Mutating a minibinder against a Pleomorphomonas YhcH/YjgK/YiaL family protein

The starting design is an 88-residue helical minibinder set against the strands and loops of a YhcH/YjgK/YiaL family protein from Pleomorphomonas. All structures and binding effects here are computed, and confirming them would take experiments.

Target: MLKGSMDDAAWRAGLPAALRHMLERLADPALRQAPAGRRDLDGDAFLMVNDYATQPAEALRAESHRRYCDVQVMLEGAEQVGWAALAGDPDAAYDAAGDVAYHVPGPVLAWHAFTAGDVFVFAPDDIHLPGVALHRPARVRKLVGKLPWTTLAGDWPPAAG

Starting design: MEMTDEEKIEEAEKQLENLWEQIAGGQLENLASLKEGEERNPEAVKRLKEVDEKMKALYENPPPDALERWHELQEEFFELIDIIWPEE

A model of the two together, with the target as the first chain:
Amino acid sequence: MLKGSMDDAAWRAGLPAALRHMLERLADPALRQAPAGRRDLDGDAFLMVNDYATQPAEALRAESHRRYCDVQVMLEGAEQVGWAALAGDPDAAYDAAGDVAYHVPGPVLAWHAFTAGDVFVFAPDDIHLPGVALHRPARVRKLVGKLPWTTLAGDWPPAAG
Amino acid sequence: MEMTDEEKIEEAEKQLENLWEQIAGGQLENLASLKEGEERNPEAVKRLKEVDEKMKALYENPPPDALERWHELQEEFFELIDIIWPEE
Repeated sequence: MLKGSMDDAAWRAGLPAALRHMLERLADPALRQAPAGRRDLDGDAFLMVNDYATQPAEALRAESHRRYCDVQVMLEGAEQVGWAALAGDPDAAYDAAGDVAYHVPGPVLAWHAFTAGDVFVFAPDDIHLPGVALHRPARVRKLVGKLPWTTLAGDWPPAAG
Repeated sequence: MEMTDEEKIEEAEKQLENLWEQIAGGQLENLASLKEGEERNPEAVKRLKEVDEKMKALYENPPPDALERWHELQEEFFELIDIIWPEE
């Protein structure tokens, strides 16, 4: 897992090229007011504008992906995101059509605040539980770039910055 | 060039697969705060459930204008969330 900020130009500049290019696309000001939905990018990459209500953790499921890594950028609102390193193969839980495995029961998670301008990058070995309410259900606008793992795997994990 | 109705429906199916997962609409029954919300404002929760049912119908059988209808319902959904659970 990587954690950083859209406002930290030095951190962004030190990222692998695939991540830098994705963050450049996610920085487009037009996305801040764009309708929720999916937008295809070059190659097999895409992005989603997510617009949702946060929920208590017990109403949500921890997840991981195989084909894509997530590049998540908070635009508006706040949530908690849980994280754990994937130990072993998630086996029969994987849905290839959705590129998702749900971890039920989930592992013990480390919790992080996810507020405007924050960036999280989840590789296939990163179990994550996003969308968790701080106190009560609240609206969040968040960008999720889906970067094919094959474009990043050779540069992962990035050198410590 | 304007999309055909069939092309609009196909695009809506693609988009709604992700949009349904995002909003609490597909998970409204699992919203752990819903009981507490009913105590706060039973009329607003009743309307929230109606909005959720309409969004589910768009997801299950999208008409050509499904995305336009979805975004209107989504705005109403968030207005109701703010009514039931106002920020402190």

The binder's helix 1 lies along target A36, G37, R38 and N50, while helix 2 reaches target Q55. Helix 4 covers the target's D51 to A53 stretch and R139, and the tail rests on target R136 and P137. Each design mutates the running best, initially this binder, and is compared with it.

Problem: Binder Q15, in helix 1, rests against target G37 and R38 and hydrogen bonds to R38's backbone. How does binding shift, if at all, with Q15N?

Solution: Predicted binding shifts downward. Asparagine keeps the hydrogen bond but loses the packing, probably because it is one carbon shorter. Q15 stays.

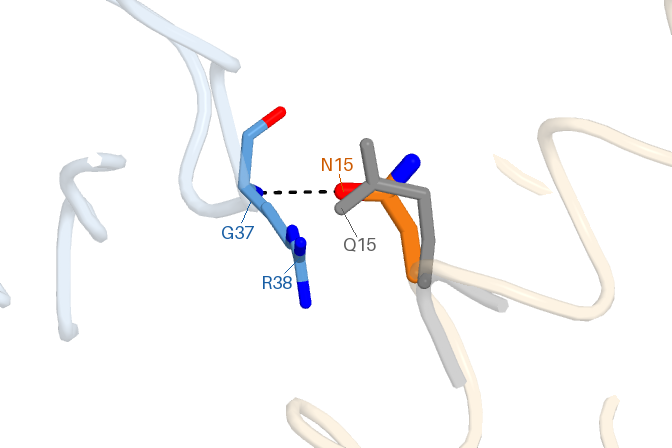
Q15N beside target G37 and R38, with the old side chain gray, the new one orange and target residues blue. The close-ups each come from a single predicted structure, whose polar contacts are dashed; the text counts only contacts that most of the models share.

Problem: Binder A24, in helix 1, grazes target Q55. True or false: A24S would boost affinity.

Solution: False; predicted affinity stays about level. Serine's hydroxyl finds no lasting partner on the target, and A24 stays.

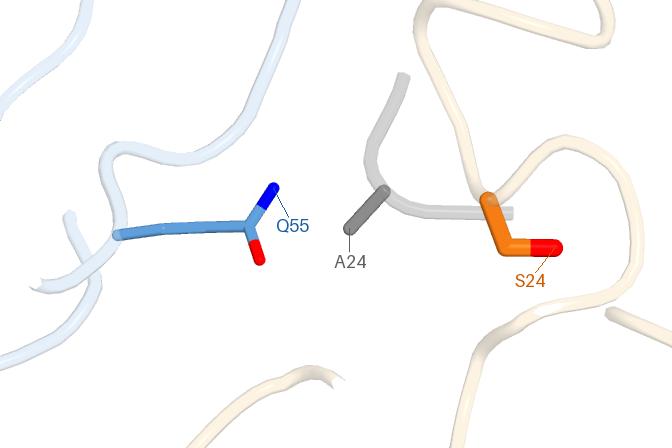
A24S near target Q55.

Problem: Binder L31 in helix 2 meets target Q55, F78 in helix 4 covers target D51, Y52, A53 and R139, and W85 in the tail lies on target R136 and P137. Is L31Y+F78W+W85L harmful or helpful?

Solution: Harmful, the prediction says. Y31 meets target A53 instead, W78 keeps phenylalanine's partners, and L85 only brushes target P137. Losing the tail's ring may contribute, though no mutation is isolated. All are dropped.

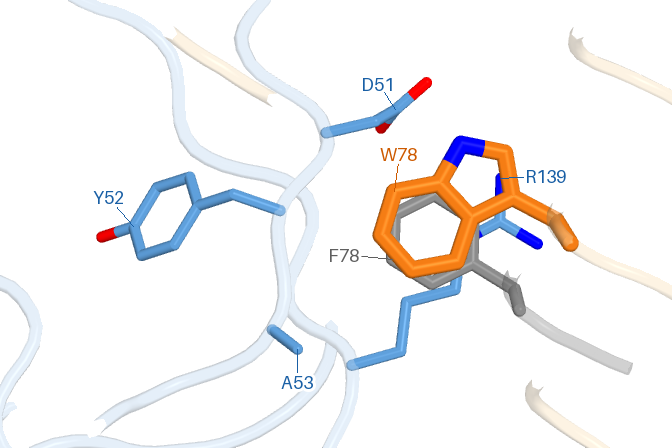
F78W against target D51, Y52, A53 and R139.

Problem: The binder's terminal E88 lies against target R136, forming a salt bridge. How does binding respond to E88R?

Solution: Modelled binding falls. R88 holds no stable contact, plausibly because attraction to the target arginine becomes repulsion. E88 stays.

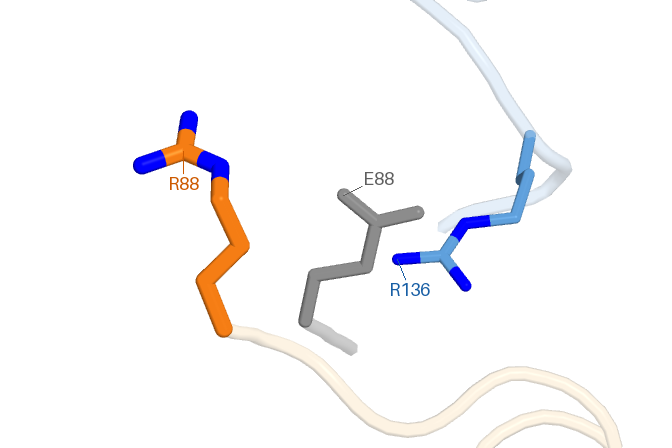
E88R near target R136.

Problem: Binder N18, in helix 1, skims target R38 and M48. True or false: N18F would raise affinity.

Solution: True, predicted affinity goes up. F18 settles against target G37 and M48, where a flat, nonpolar ring likely suits glycine's exposed backbone and methionine's greasy side chain. This becomes the running best.

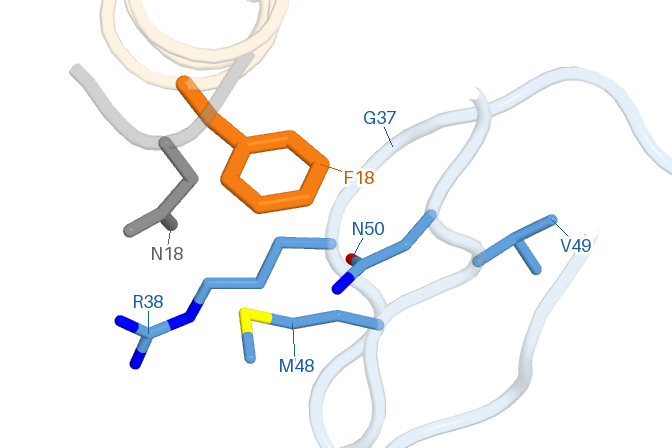
N18F among target G37, R38, M48, V49 and N50.

Problem: Binder F78 sits over target D51, Y52, A53 and R139. Does F78Y hurt or help?

Solution: It is predicted to hurt badly. Tyrosine keeps those neighbors and even hydrogen bonds to target D51's backbone, while binder H71 loses target A36. The contacts don't explain so large a drop; perhaps the hydroxyl is costly to bury. F78 stays.

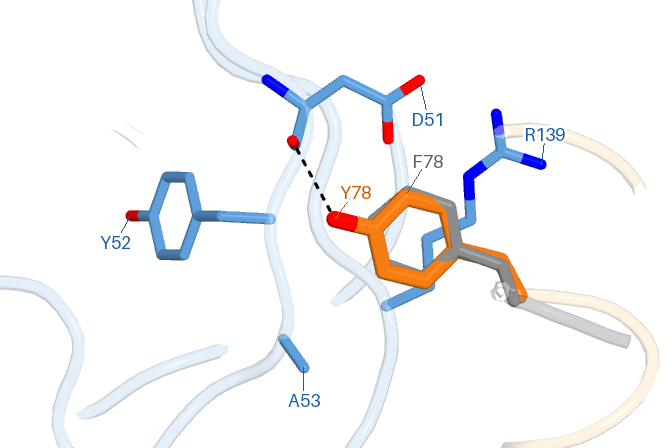
F78Y against target D51, Y52, A53 and R139.

Problem: Binder A32, in helix 2, now touches target P56 and hydrogen bonds through its backbone to target Q55. The tail's E87 leans on target R136. How does binding shift with A32T+E87S?

Solution: Downward, by prediction. Neither new residue keeps a steady hold. Branched threonine may fit poorly, or serine may be too short. Neither is kept.

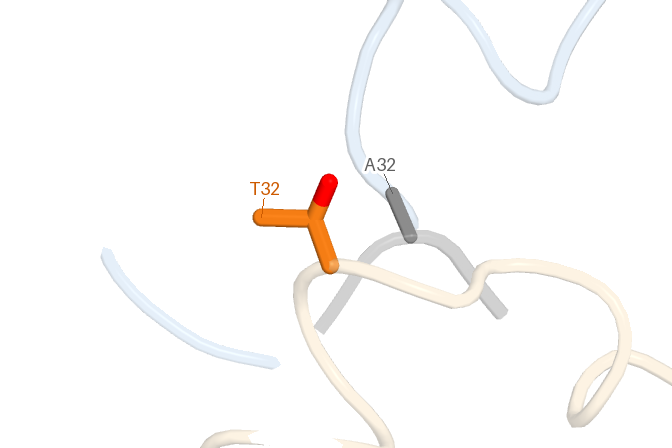
A32T, with the old binder laid onto the new pose.

Problem: In binder helix 4, Q74 touches target D51, E75 forms a salt bridge with target R139, and F78 covers its usual patch. True or false: Q74Y+E75L+F78Y would strengthen binding.

Solution: False; computed affinity falls sharply. The binder cannot be placed reliably, so its contacts are unknown. F78Y, damaging alone, is a likely contributor. The running best stands.

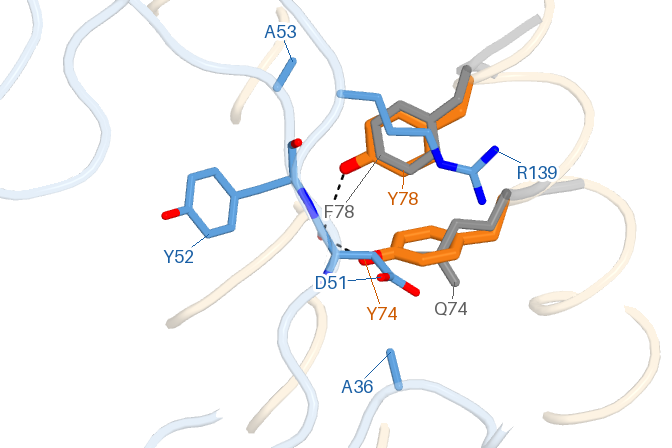
F78Y and Q74Y with target A36, D51, Y52, A53 and R139.

Problem: Binder H71, in helix 4, lies on target P35 and A36, and binder W85 on target R136 and P137. Is H71Y+W85Y harmful or helpful?

Solution: Helpful, as modelled. Both tyrosines keep that packing, and Y71 adds a hydrogen bond to target A36's backbone, though position 85 loses its backbone bond to target R136. Tyrosine's longer reach at 71 may help, but the credit belongs to the pair, which joins the running best.

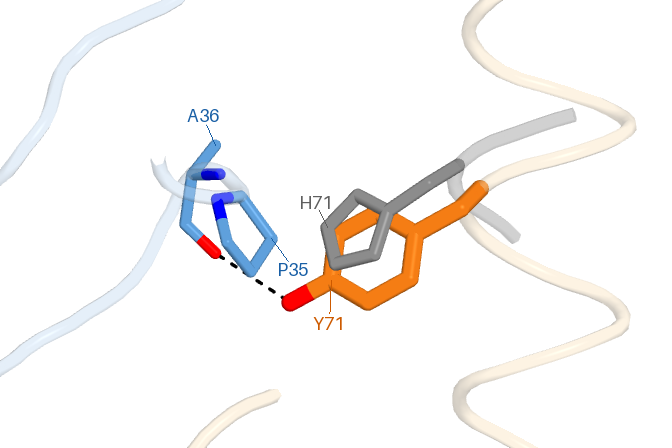
H71Y beside target P35 and A36.

Problem: Binder I23, in helix 1, just reaches target D51. Does I23N shift binding?

Solution: Predicted binding hardly moves. N23 nestles against target N50 and D51 and bonds to D51's backbone, but binder Q22 lets go of target N50, possibly cancelling the gain. The running best is unchanged.

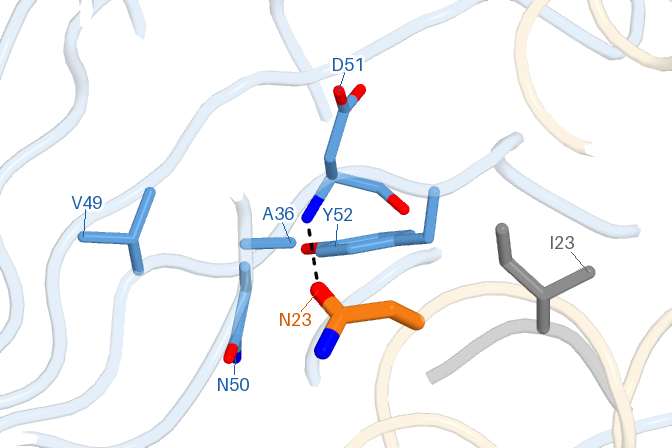
I23N among target A36, V49, N50, D51 and Y52.

Problem: In binder helix 1, I23 grazes target D51 and Q27 rests on target Q55. Binder D52, in helix 3, has no regular target partner. True or false: I23N+Q27W+D52L would boost affinity.

Solution: True, expected affinity rises. N23 hydrogen bonds to target N50 and D51's backbone. W27 spreads over target A53, Q55 and P137 and bonds to A53's backbone, while L52 makes no steady contact. Tryptophan's broad ring and NH donor plausibly suit this site, but its effect is not isolated. All three join the running best.

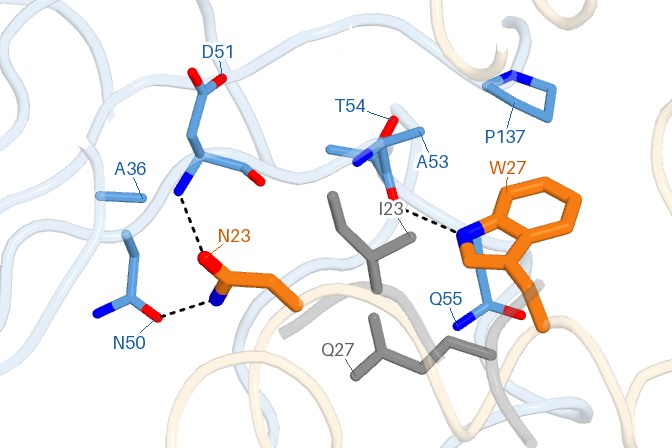
Q27W and I23N with target N50, D51, A53, Q55 and P137.

Problem: Binder F78 spans target D51 to A53 and R139, while binder E87 now only brushes target R136. Does F78I+E87R hurt or help?

Solution: It hurts, by prediction. I78 reaches only target R139, and R87 finds no stable partner. Isoleucine seems too small to replace the ring, and arginine may be repelled by target R136. Both are dropped.

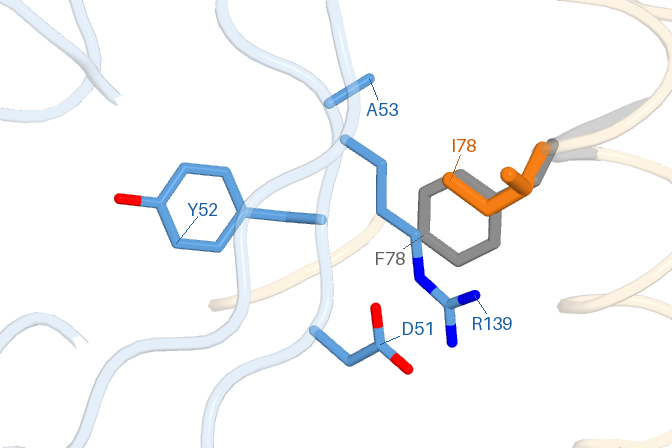
F78I with target D51, Y52, A53 and R139.

Problem: Binder Y85 lies across target R136 and P137, its backbone now hydrogen bonded to R136. How does binding shift with Y85E?

Solution: Predicted binding drops steeply. E85 scarcely meets target R136, and binder N23 loses its bonds to target N50 and D51. An opposite charge apparently cannot replace the ring's packing. Y85 stays.

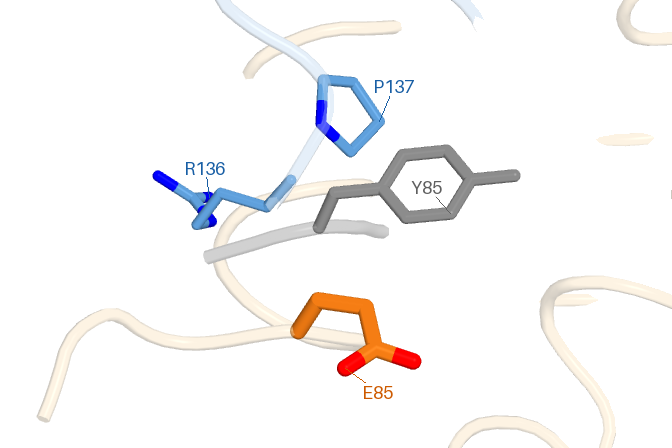
Y85E beside target R136 and P137.

Problem: Binder F78 covers the target strands around Y52, and binder Y85 the target loop at R136 and P137. True or false: F78W+Y85Q would raise affinity.

Solution: False; modelled affinity goes far down. W78 keeps the same neighbors, while Q85 touches target P137 and bonds to its backbone but loses target R136. Extra bulk at 78 or the missing ring at 85 could be responsible. Neither is kept.

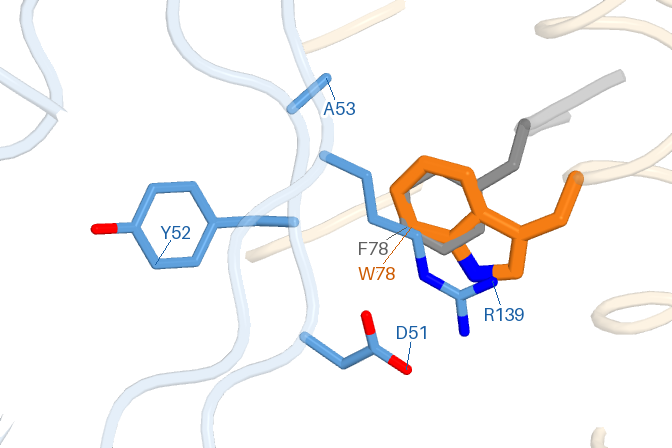
F78W over target D51, Y52, A53 and R139.

Problem: Binder L19, in helix 1, touches target A36, binder N23 bonds to target N50 and D51, and binder F78 covers the same strand patch. Is L19K+N23L+F78W harmful or helpful?

Solution: Very harmful, as computed. K19 trades packing for a hydrogen bond to target A36's backbone, L23 loses asparagine's bonds, and W78 keeps its neighbors. Lost polar pairing may matter, but every design carrying F78W fares worse, so the cause is unsettled. The running best stands.

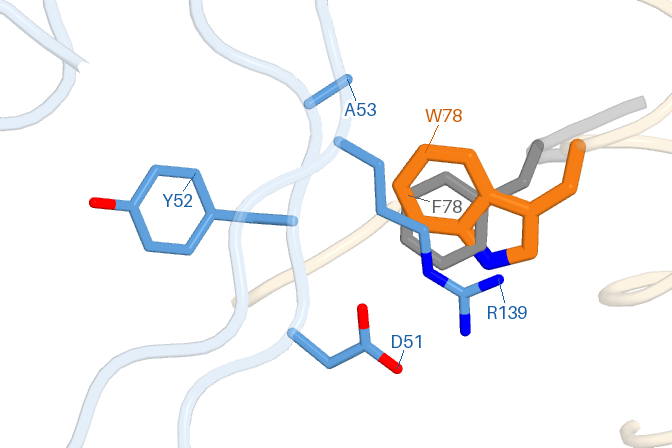
F78W beside target D51, Y52, A53 and R139.

The overall best carries N18F+I23N+Q27W+D52L+H71Y+W85Y. It is predicted to bind far better than the start, with a confidently modelled interface.

Final design: MEMTDEEKIEEAEKQLEFLWEQNAGGWLENLASLKEGEERNPEAVKRLKEVLEKMKALYENPPPDALERWYELQEEFFELIDIIYPEE

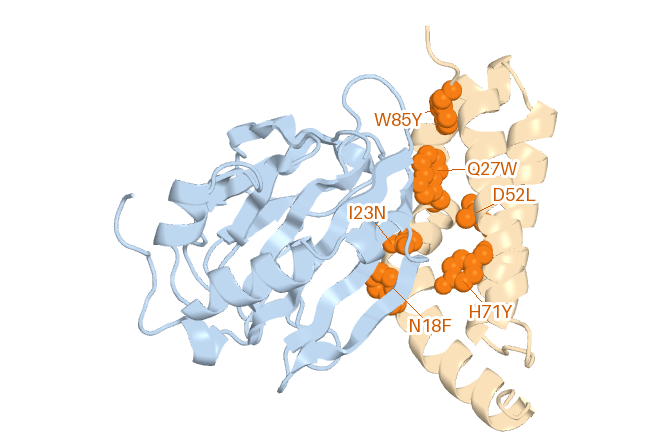
The final complex, with the target pale blue, the binder pale orange and changed side chains as orange spheres.

The predictions favor aromatic rings spread over this target's strands and loops: binder F18 on target G37 and M48, W27 between target A53, Q55 and P137, Y71 at target P35 and A36, F78 over target D51 to A53 and R139, and Y85 on target R136 and P137. Single mutations support F18, F78 and Y85, whereas W27 and Y71 arrive only in combinations. Around the rings, the amides of binder Q15 and N23 bond to the target's backbone, and binder E75 pairs with target R139.

On the binder, the predictions argue against shortening Q15, putting arginine at 88 near target R136, or removing the ring at 85. They also favor leaving F78 as phenylalanine, since even an added hydroxyl that gains a hydrogen bond costs much of the predicted binding.